User: How can a small helical protein grip a surface that mixes oily patches, which favor burial, with acidic side chains and polar loops, which favor water? That is the problem posed by this site on a GCN5-related N-acetyltransferase from Caballeronia arvi.

The target sequence: MNLRPAEPGDLHAIRDLVAQRGLPTSDLQSNLMEGFLVAVNDAEEVVGCVGVQRFGKSALVRSLAVSPSNEKLGLGRLLLLTLEKSCFAQGVCELWLLTMNAAGFFTAAGYAPTDKDAAPAALQFTEQFASICPASARCLMKRLGPS

The starting 77-residue minibinder: MSKKEMLQKIEEIHKIFRKELGDNEDALRFYLQGVKVISKLSGEEAQEMFPRYLELAKEVFERLKREQEEREGRHNN

The two are predicted to dock like this:
Amino acid sequence: MNLRPAEPGDLHAIRDLVAQRGLPTSDLQSNLMEGFLVAVNDAEEVVGCVGVQRFGKSALVRSLAVSPSNEKLGLGRLLLLTLEKSCFAQGVCELWLLTMNAAGFFTAAGYAPTDKDAAPAALQFTEQFASICPASARCLMKRLGPS
Amino acid sequence: MSKKEMLQKIEEIHKIFRKELGDNEDALRFYLQGVKVISKLSGEEAQEMFPRYLELAKEVFERLKREQEEREGRHNN
């Protein structure tokens, strides 16, 4: 199991995985791959992914998905932790996300419920905040620090 | 550009969305969110953020148009 930055050739595999987990794919285009991290198995198959969009000291986590066969292996947590460390190294102080069904997972990872309207305007001007996620989606935030 | 002018531009963009996409719920949500966010910002903050709104509108329009074409393709296939 190896984690690496996504490449343009990973787009189809990422879209398939995200759709398999019931997450939106309509805004997943090649230009977003720069912010994606993938987990690949020994056969070089993509079995997990997570994306991020940076806006200065804030960033939006999106599209965290793990194949069903890897759900019980802690891969989702590993992807998220790896992304957080990378974001912190790049100067990100806080991570935001919207979720319908995974608030428990993110809460266990240190994210806390937060009002969508408290998000920086730059995040509110993302496709996720503005249109793709239902109005009922839960908004969570985690402040990053050394640890 | 003043906040009043920005809000007028947001409305103009929404009229284009309606002309090209019809009554699209995601386009309406996008419009309402844009009005809400810009209205709450100071004039200086709004001026800093408005270029981001314009770029987002292009991205949202392109996505909604693609989704519309995909739905029409599925119905015709």

Model: The binder meets it with its second and third helices, which face a stretch of short helices and loops running from the target's Asp117 to about Ile132. Every structure and effect described here comes from computational prediction, not measurement.

User: The binder's Lys40 only grazes the target's Asp117. If I drop K40R from the panel, would I miss a better binder?

Model: Yes, keep it; it is predicted to bind better. Arg40 rests against Asp117 and forms a salt bridge, probably because its longer reach and broad charged tip suit the carboxylate. The binder's Gln33 also shifts its hydrogen bond to the backbone of the target's Gln124, and its Val60 gains contact with Ser131. This mutant becomes the parent sequence.

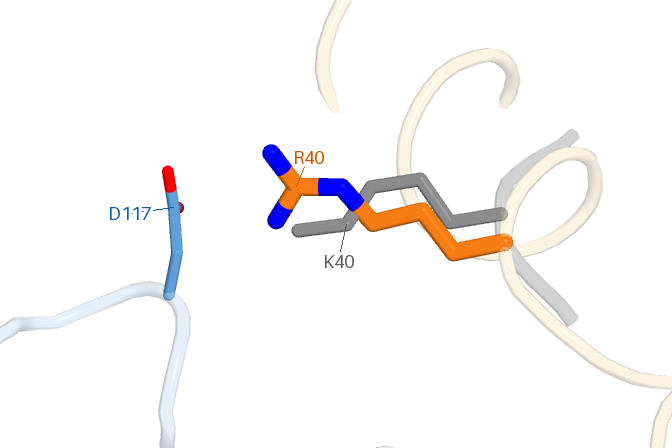
K40R beside the target's Asp117, with the old side chain in gray, the new one in orange and target residues in blue. The close-ups each come from a single predicted structure, whose polar contacts are dashed; the text goes by what most predictions agree on, which may be fewer bonds.

User: Tyr53, on the binder's third helix, lies against the target's Phe125. If we swap in Y53N, does the binder hold on any differently?

Model: Yes, it is predicted to lose hold, and no reliable pose emerges. A small polar amide is presumably a poor substitute for a ring covering Phe125.

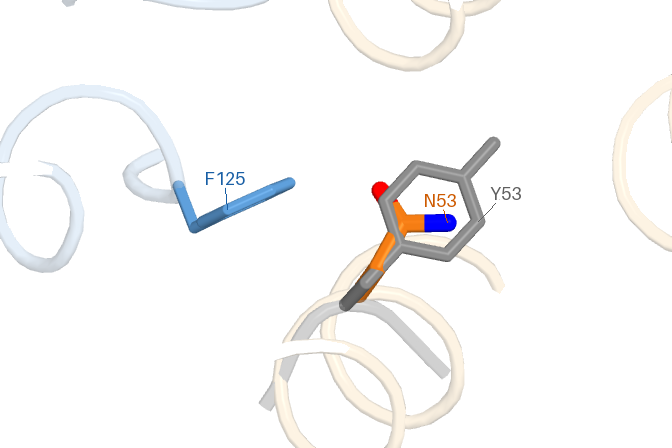
Y53N and the target's Phe125.

User: The binder's Arg52 also touches Phe125 and hydrogen bonds to its backbone. Does R52W do anything to binding?

Model: Yes, it weakens the predicted binding greatly. Without a dependable pose the cause is uncertain, but a rigid, bulky indole may not fit where a flexible chain does.

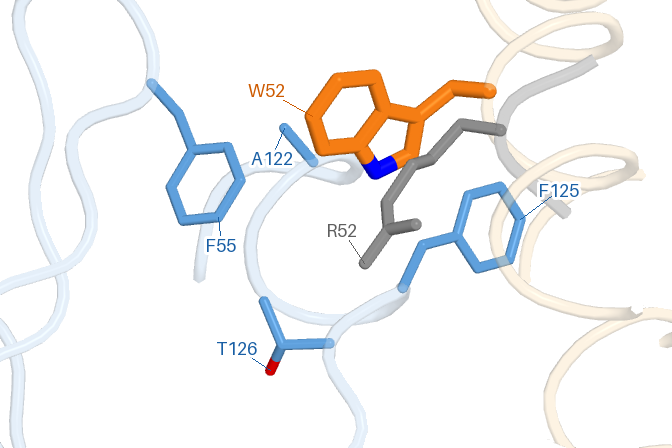
R52W among the target's Phe55, Ala122, Phe125 and Thr126.

User: Val37, on the binder's second helix, sits against the target's Ala121, Gln124 and Phe125. Tighter or looser after V37F?

Model: Looser, by prediction, and the binder's placement becomes uncertain. Valine already fits closely among these residues, so a phenyl ring likely crowds them.

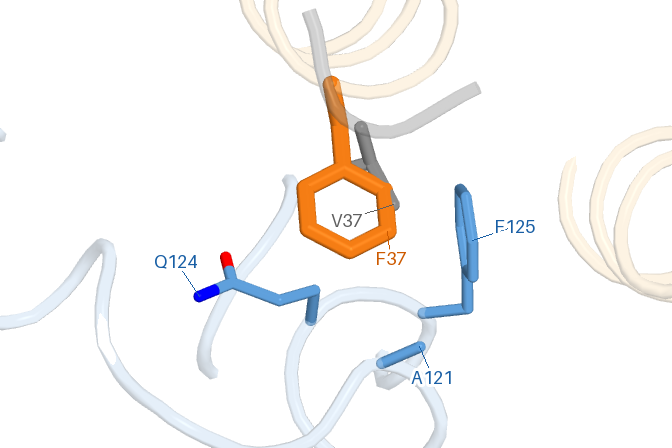
V37F with the target's Ala121, Gln124 and Phe125.

User: The binder's Phe30 leans on the target's Ala130. Is binding enhanced by F30L?

Model: Yes, greatly enhanced in the prediction. The backbone of Leu30 hydrogen bonds to that of Ala130. Nearby, the binder's Asp26 gains packing and a backbone hydrogen bond with the target's Ser131, and its Arg29 bonds to the backbone of Cys133. The smaller side chain seems to let this end of the second helix settle against the target's loop. F30L joins K40R in the parent sequence.

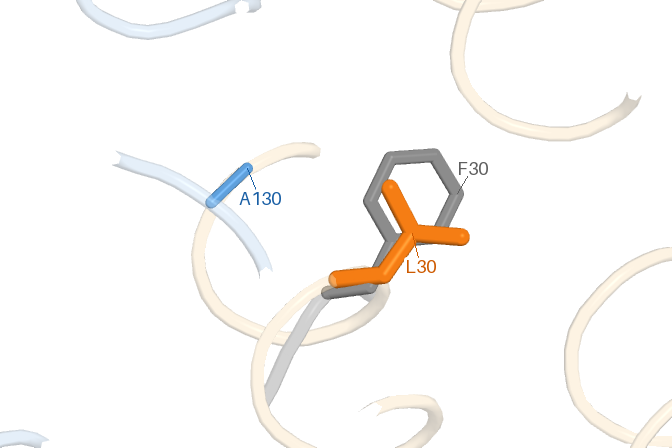
F30L next to the target's Ala130.

User: The binder's Met49 covers the target's Ala121, Ala122 and Phe125. Could M49Q give a tighter hold?

Model: No, the expected hold stays similar. Gln49 still meets Ala121 and Phe125 but leaves Ala122, and the binder's Gln33 slips off Phe125. Glutamine is nearly as long as methionine, which may preserve enough packing. The parent sequence keeps Met49.

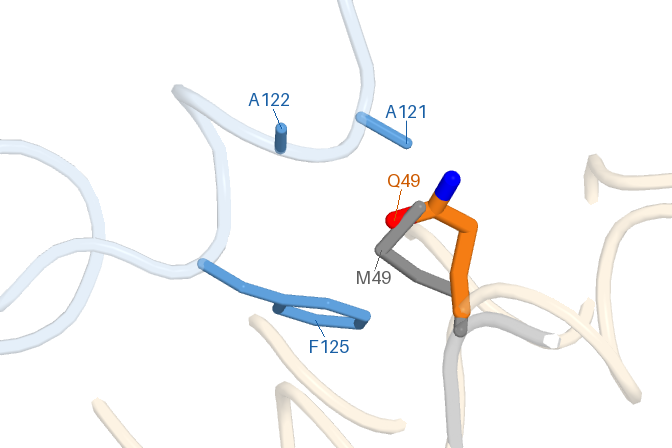
M49Q with the target's Ala121, Ala122 and Phe125.

User: The binder's Glu59 sits near a like charge, the target's Glu127. Would leaving out E59R mean missing a better binder?

Model: No, it is predicted to bind about the same. Arg59 only brushes Phe125 and Glu127, forming no salt bridge. Elsewhere, the binder's Arg40 loses Asp117 and its Arg29 loses Cys133. Either the repulsion costs little or these losses offset its relief. The change is not kept.

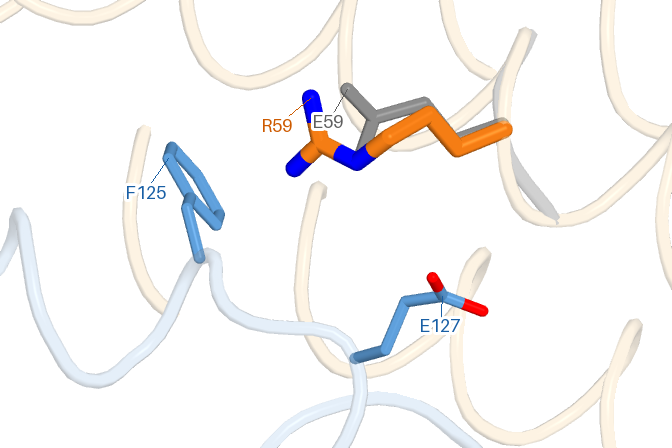
E59R near the target's Phe125 and Glu127.

User: Back to the binder's Arg40, paired with Asp117 in the parent sequence. Does the hold differ with R40Q?

Model: Yes, the modelled binder loses hold. Gln40 makes no lasting target contact, and the bond from Arg29 to Cys133 disappears too. A shorter, neutral side chain cannot form the salt bridge, so the position seems to reward both reach and positive charge.

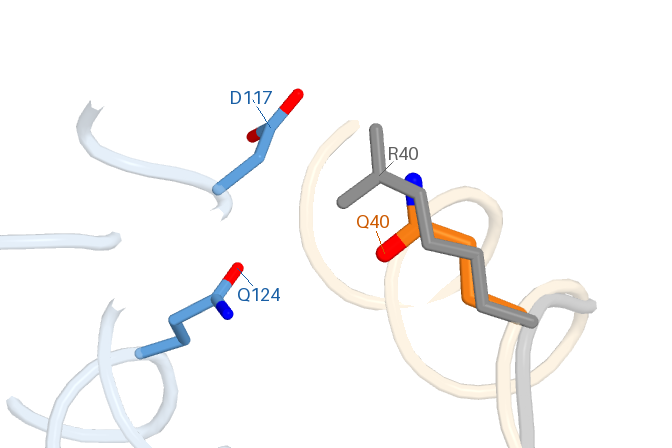
R40Q with the target's Asp117 and Gln124.

User: Lys9, on the binder's first helix, has no consistent contact with the target. Does K9E do anything at all?

Model: Not really, it is predicted to be neutral. Glu9 stays clear of the target as well, so the charge reversal is probably too remote to matter. Lys9 remains.

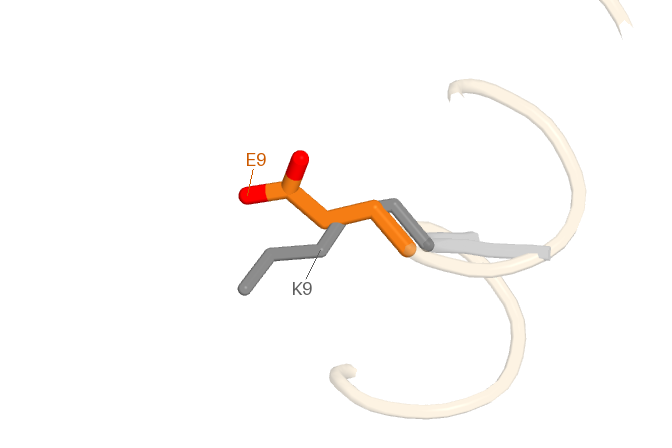
K9E, with no target residue close enough to be drawn.

User: Ile38, on the binder's second helix, presses against the target's Phe125. Tighter or looser with I38A?

Model: The computed binding is looser. Ala38 falls short of the target, and although the binder's Met6 now touches Phe125, that does not appear to compensate. Asp26 also loses the target's Ser131, and Arg29 loses Cys133. Isoleucine may both enclose the ring and steady the helix against the loop.

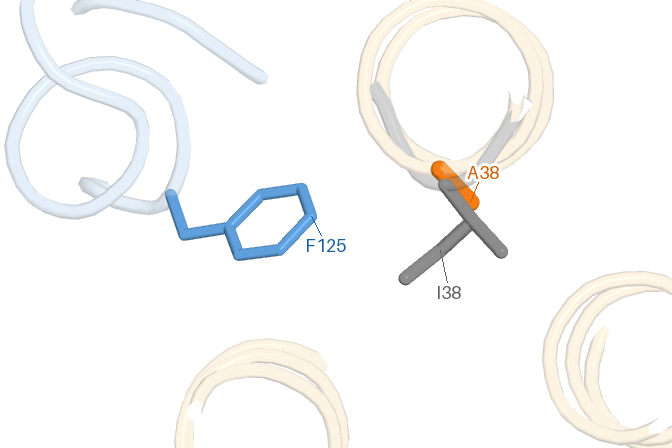
I38A and the target's Phe125.

User: The binder's Leu56 spans the target's Phe125, Thr126 and Glu127. Does L56A enhance binding?

Model: No, predicted binding is sharply diminished, with no trustworthy pose. Trimming leucine to a methyl group likely leaves a hollow in the middle of the interface.

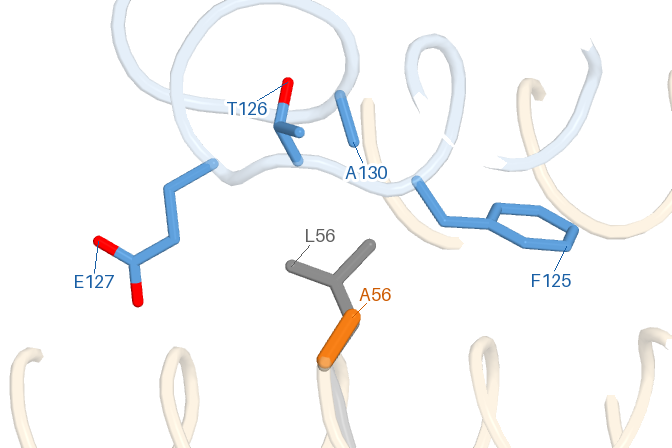
L56A with the target's Phe125, Thr126, Glu127 and Ala130.

User: Returning to the binder's Tyr53 and its contact with Phe125, could Y53F tighten the hold?

Model: No, the predicted hold stays similar. Phe53 lies against Phe125 just as tyrosine does, which suggests that the ring does the work and the hydroxyl is dispensable. The parent sequence retains tyrosine.

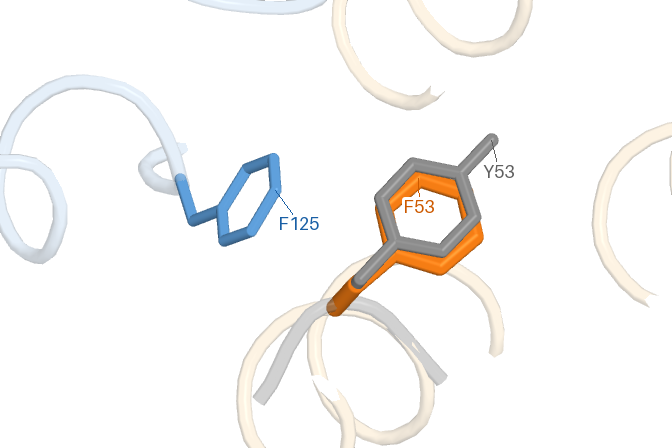
Y53F beside the target's Phe125.

User: Val60, in the binder's third helix, touches the target's Glu127 and Ser131. I'm tempted to drop V60P. Would I miss a better binder?

Model: No, drop it; predicted binding declines steeply. Pro60 keeps Glu127 but loses Ser131. The binder's Asp26 and Leu30 lose their backbone hydrogen bonds, and Gln33 leaves Phe125. There are gains, with Leu30 packing on Ala130, Val37 on Ala121, and Arg63 bonding to the backbone of the target's Ser26, but they do not make up the difference. Proline lacks the amide hydrogen a helix needs, so it probably distorts the helix and shifts the whole fit.

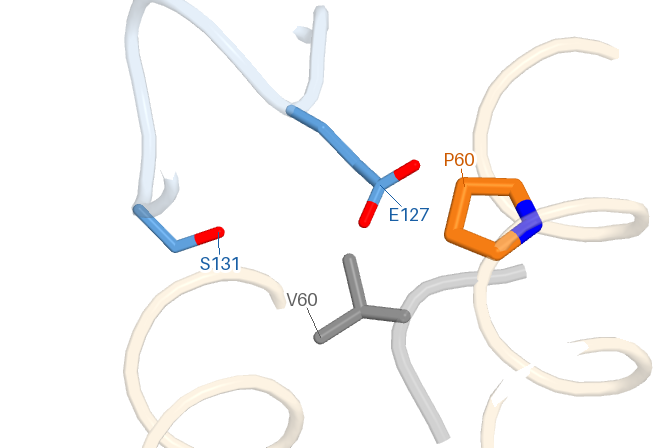
V60P with the target's Glu127 and Ser131.

User: What if the binder's Glu59, close to the target's Glu127, is shortened? Does E59D hold on any differently?

Model: Not really; the prediction is much as before. Asp59 hardly reaches Glu127, and the bond from Arg29 to Cys133 is lost. Since neither shortening nor reversing the charge helps, position 59 looks peripheral, and Glu59 stays.

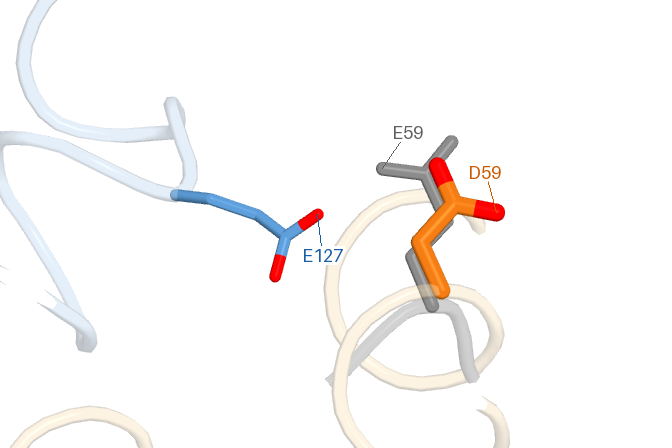
E59D near the target's Glu127.

User: The binder's Arg29 hydrogen bonds to the backbone of the target's Ser131 and Cys133 and rests on Pro134. Does R29D affect binding?

Model: Yes, it severely weakens the predicted binding, leaving no credible pose. Aspartate is short and cannot donate hydrogen bonds to backbone carbonyls as arginine can, and its charge may repel them. Other mutants lose the Cys133 bond with little effect, so that bond alone is unlikely to explain the drop.

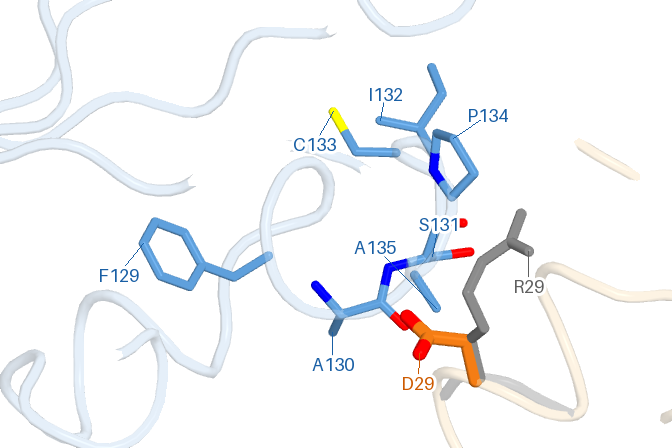
R29D laid onto the parent sequence's pose, beside the target's residues from Phe129 to Ala135.

User: Consider the binder's Tyr53 again, its ring against Phe125. Tighter or looser after Y53Q?

Model: Far looser, as modelled, and no pose is convincing. Both amides fare badly here while phenylalanine is tolerated, pointing to a need for a broad nonpolar face. The contacts do not explain why glutamine costs more than asparagine.

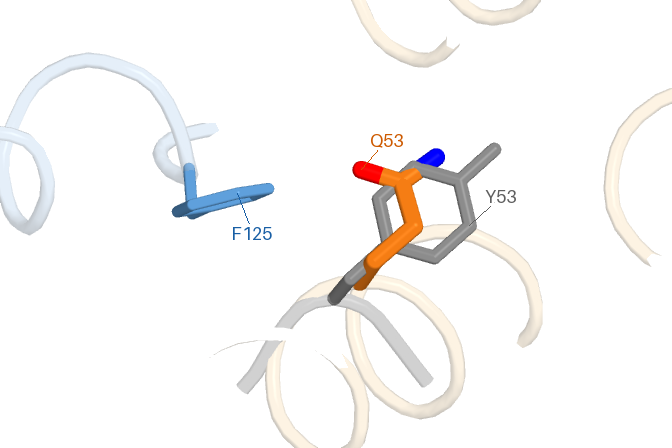
Y53Q and the target's Phe125.

User: In the parent sequence, Arg52 now lies against the target's Phe55, Ala122 and Phe125 and bonds to the Ala122 backbone. Is binding enhanced by R52T?

Model: No, it is predicted to be essentially unaltered. Thr52 keeps only the Phe125 contact, so arginine's charge and hydrogen bond appear optional. That supports bulk as the trouble with tryptophan. This change is not carried forward.

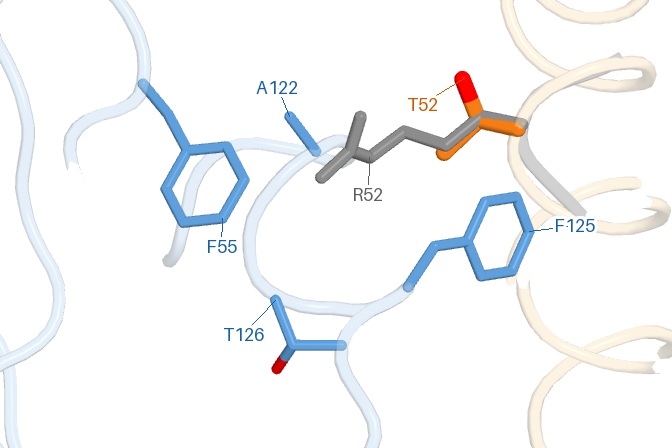
R52T among the target's Phe55, Ala122, Phe125 and Thr126.

User: Which design comes out best overall?

Model: The one carrying K40R and F30L, which has a confidently modelled interface and is predicted to bind far better than the starting design.

Its sequence: MSKKEMLQKIEEIHKIFRKELGDNEDALRLYLQGVKVISRLSGEEAQEMFPRYLELAKEVFERLKREQEEREGRHNN

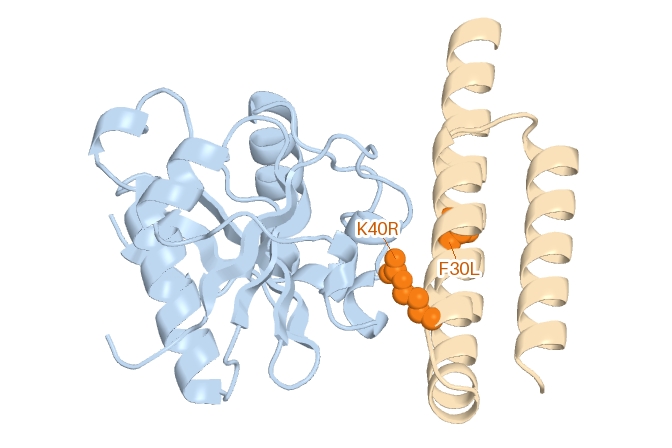
The final complex, with the target in pale blue, the binder in pale orange and the side chains that differ from the start as orange spheres.

User: So what does this target want from a binder?

Model: The predictions favor a close-fitting nonpolar cradle around the target's Phe125. On the binder, that means compact valine at 37, full-sized aliphatic side chains such as Ile38 and Leu56, and an aromatic ring at 53.

They also favor polar anchors on either side. The binder's Arg40 joins Lys36 in pairing with the target's Asp117. At the other end, leucine at 30 appears to let Asp26 and Arg29 engage the loop from Ser131 to Pro134. The binder's Arg63 pairs with Glu127, though no mutant tests its importance. Positions 9, 49 and 59 tolerate the changes tried, and 52 accepts threonine.

The predictions argue against large rings at 30, 37 and 52, alanine at 38 or 56, amides at 40 or 53, aspartate at 29, and proline in the helix at 60.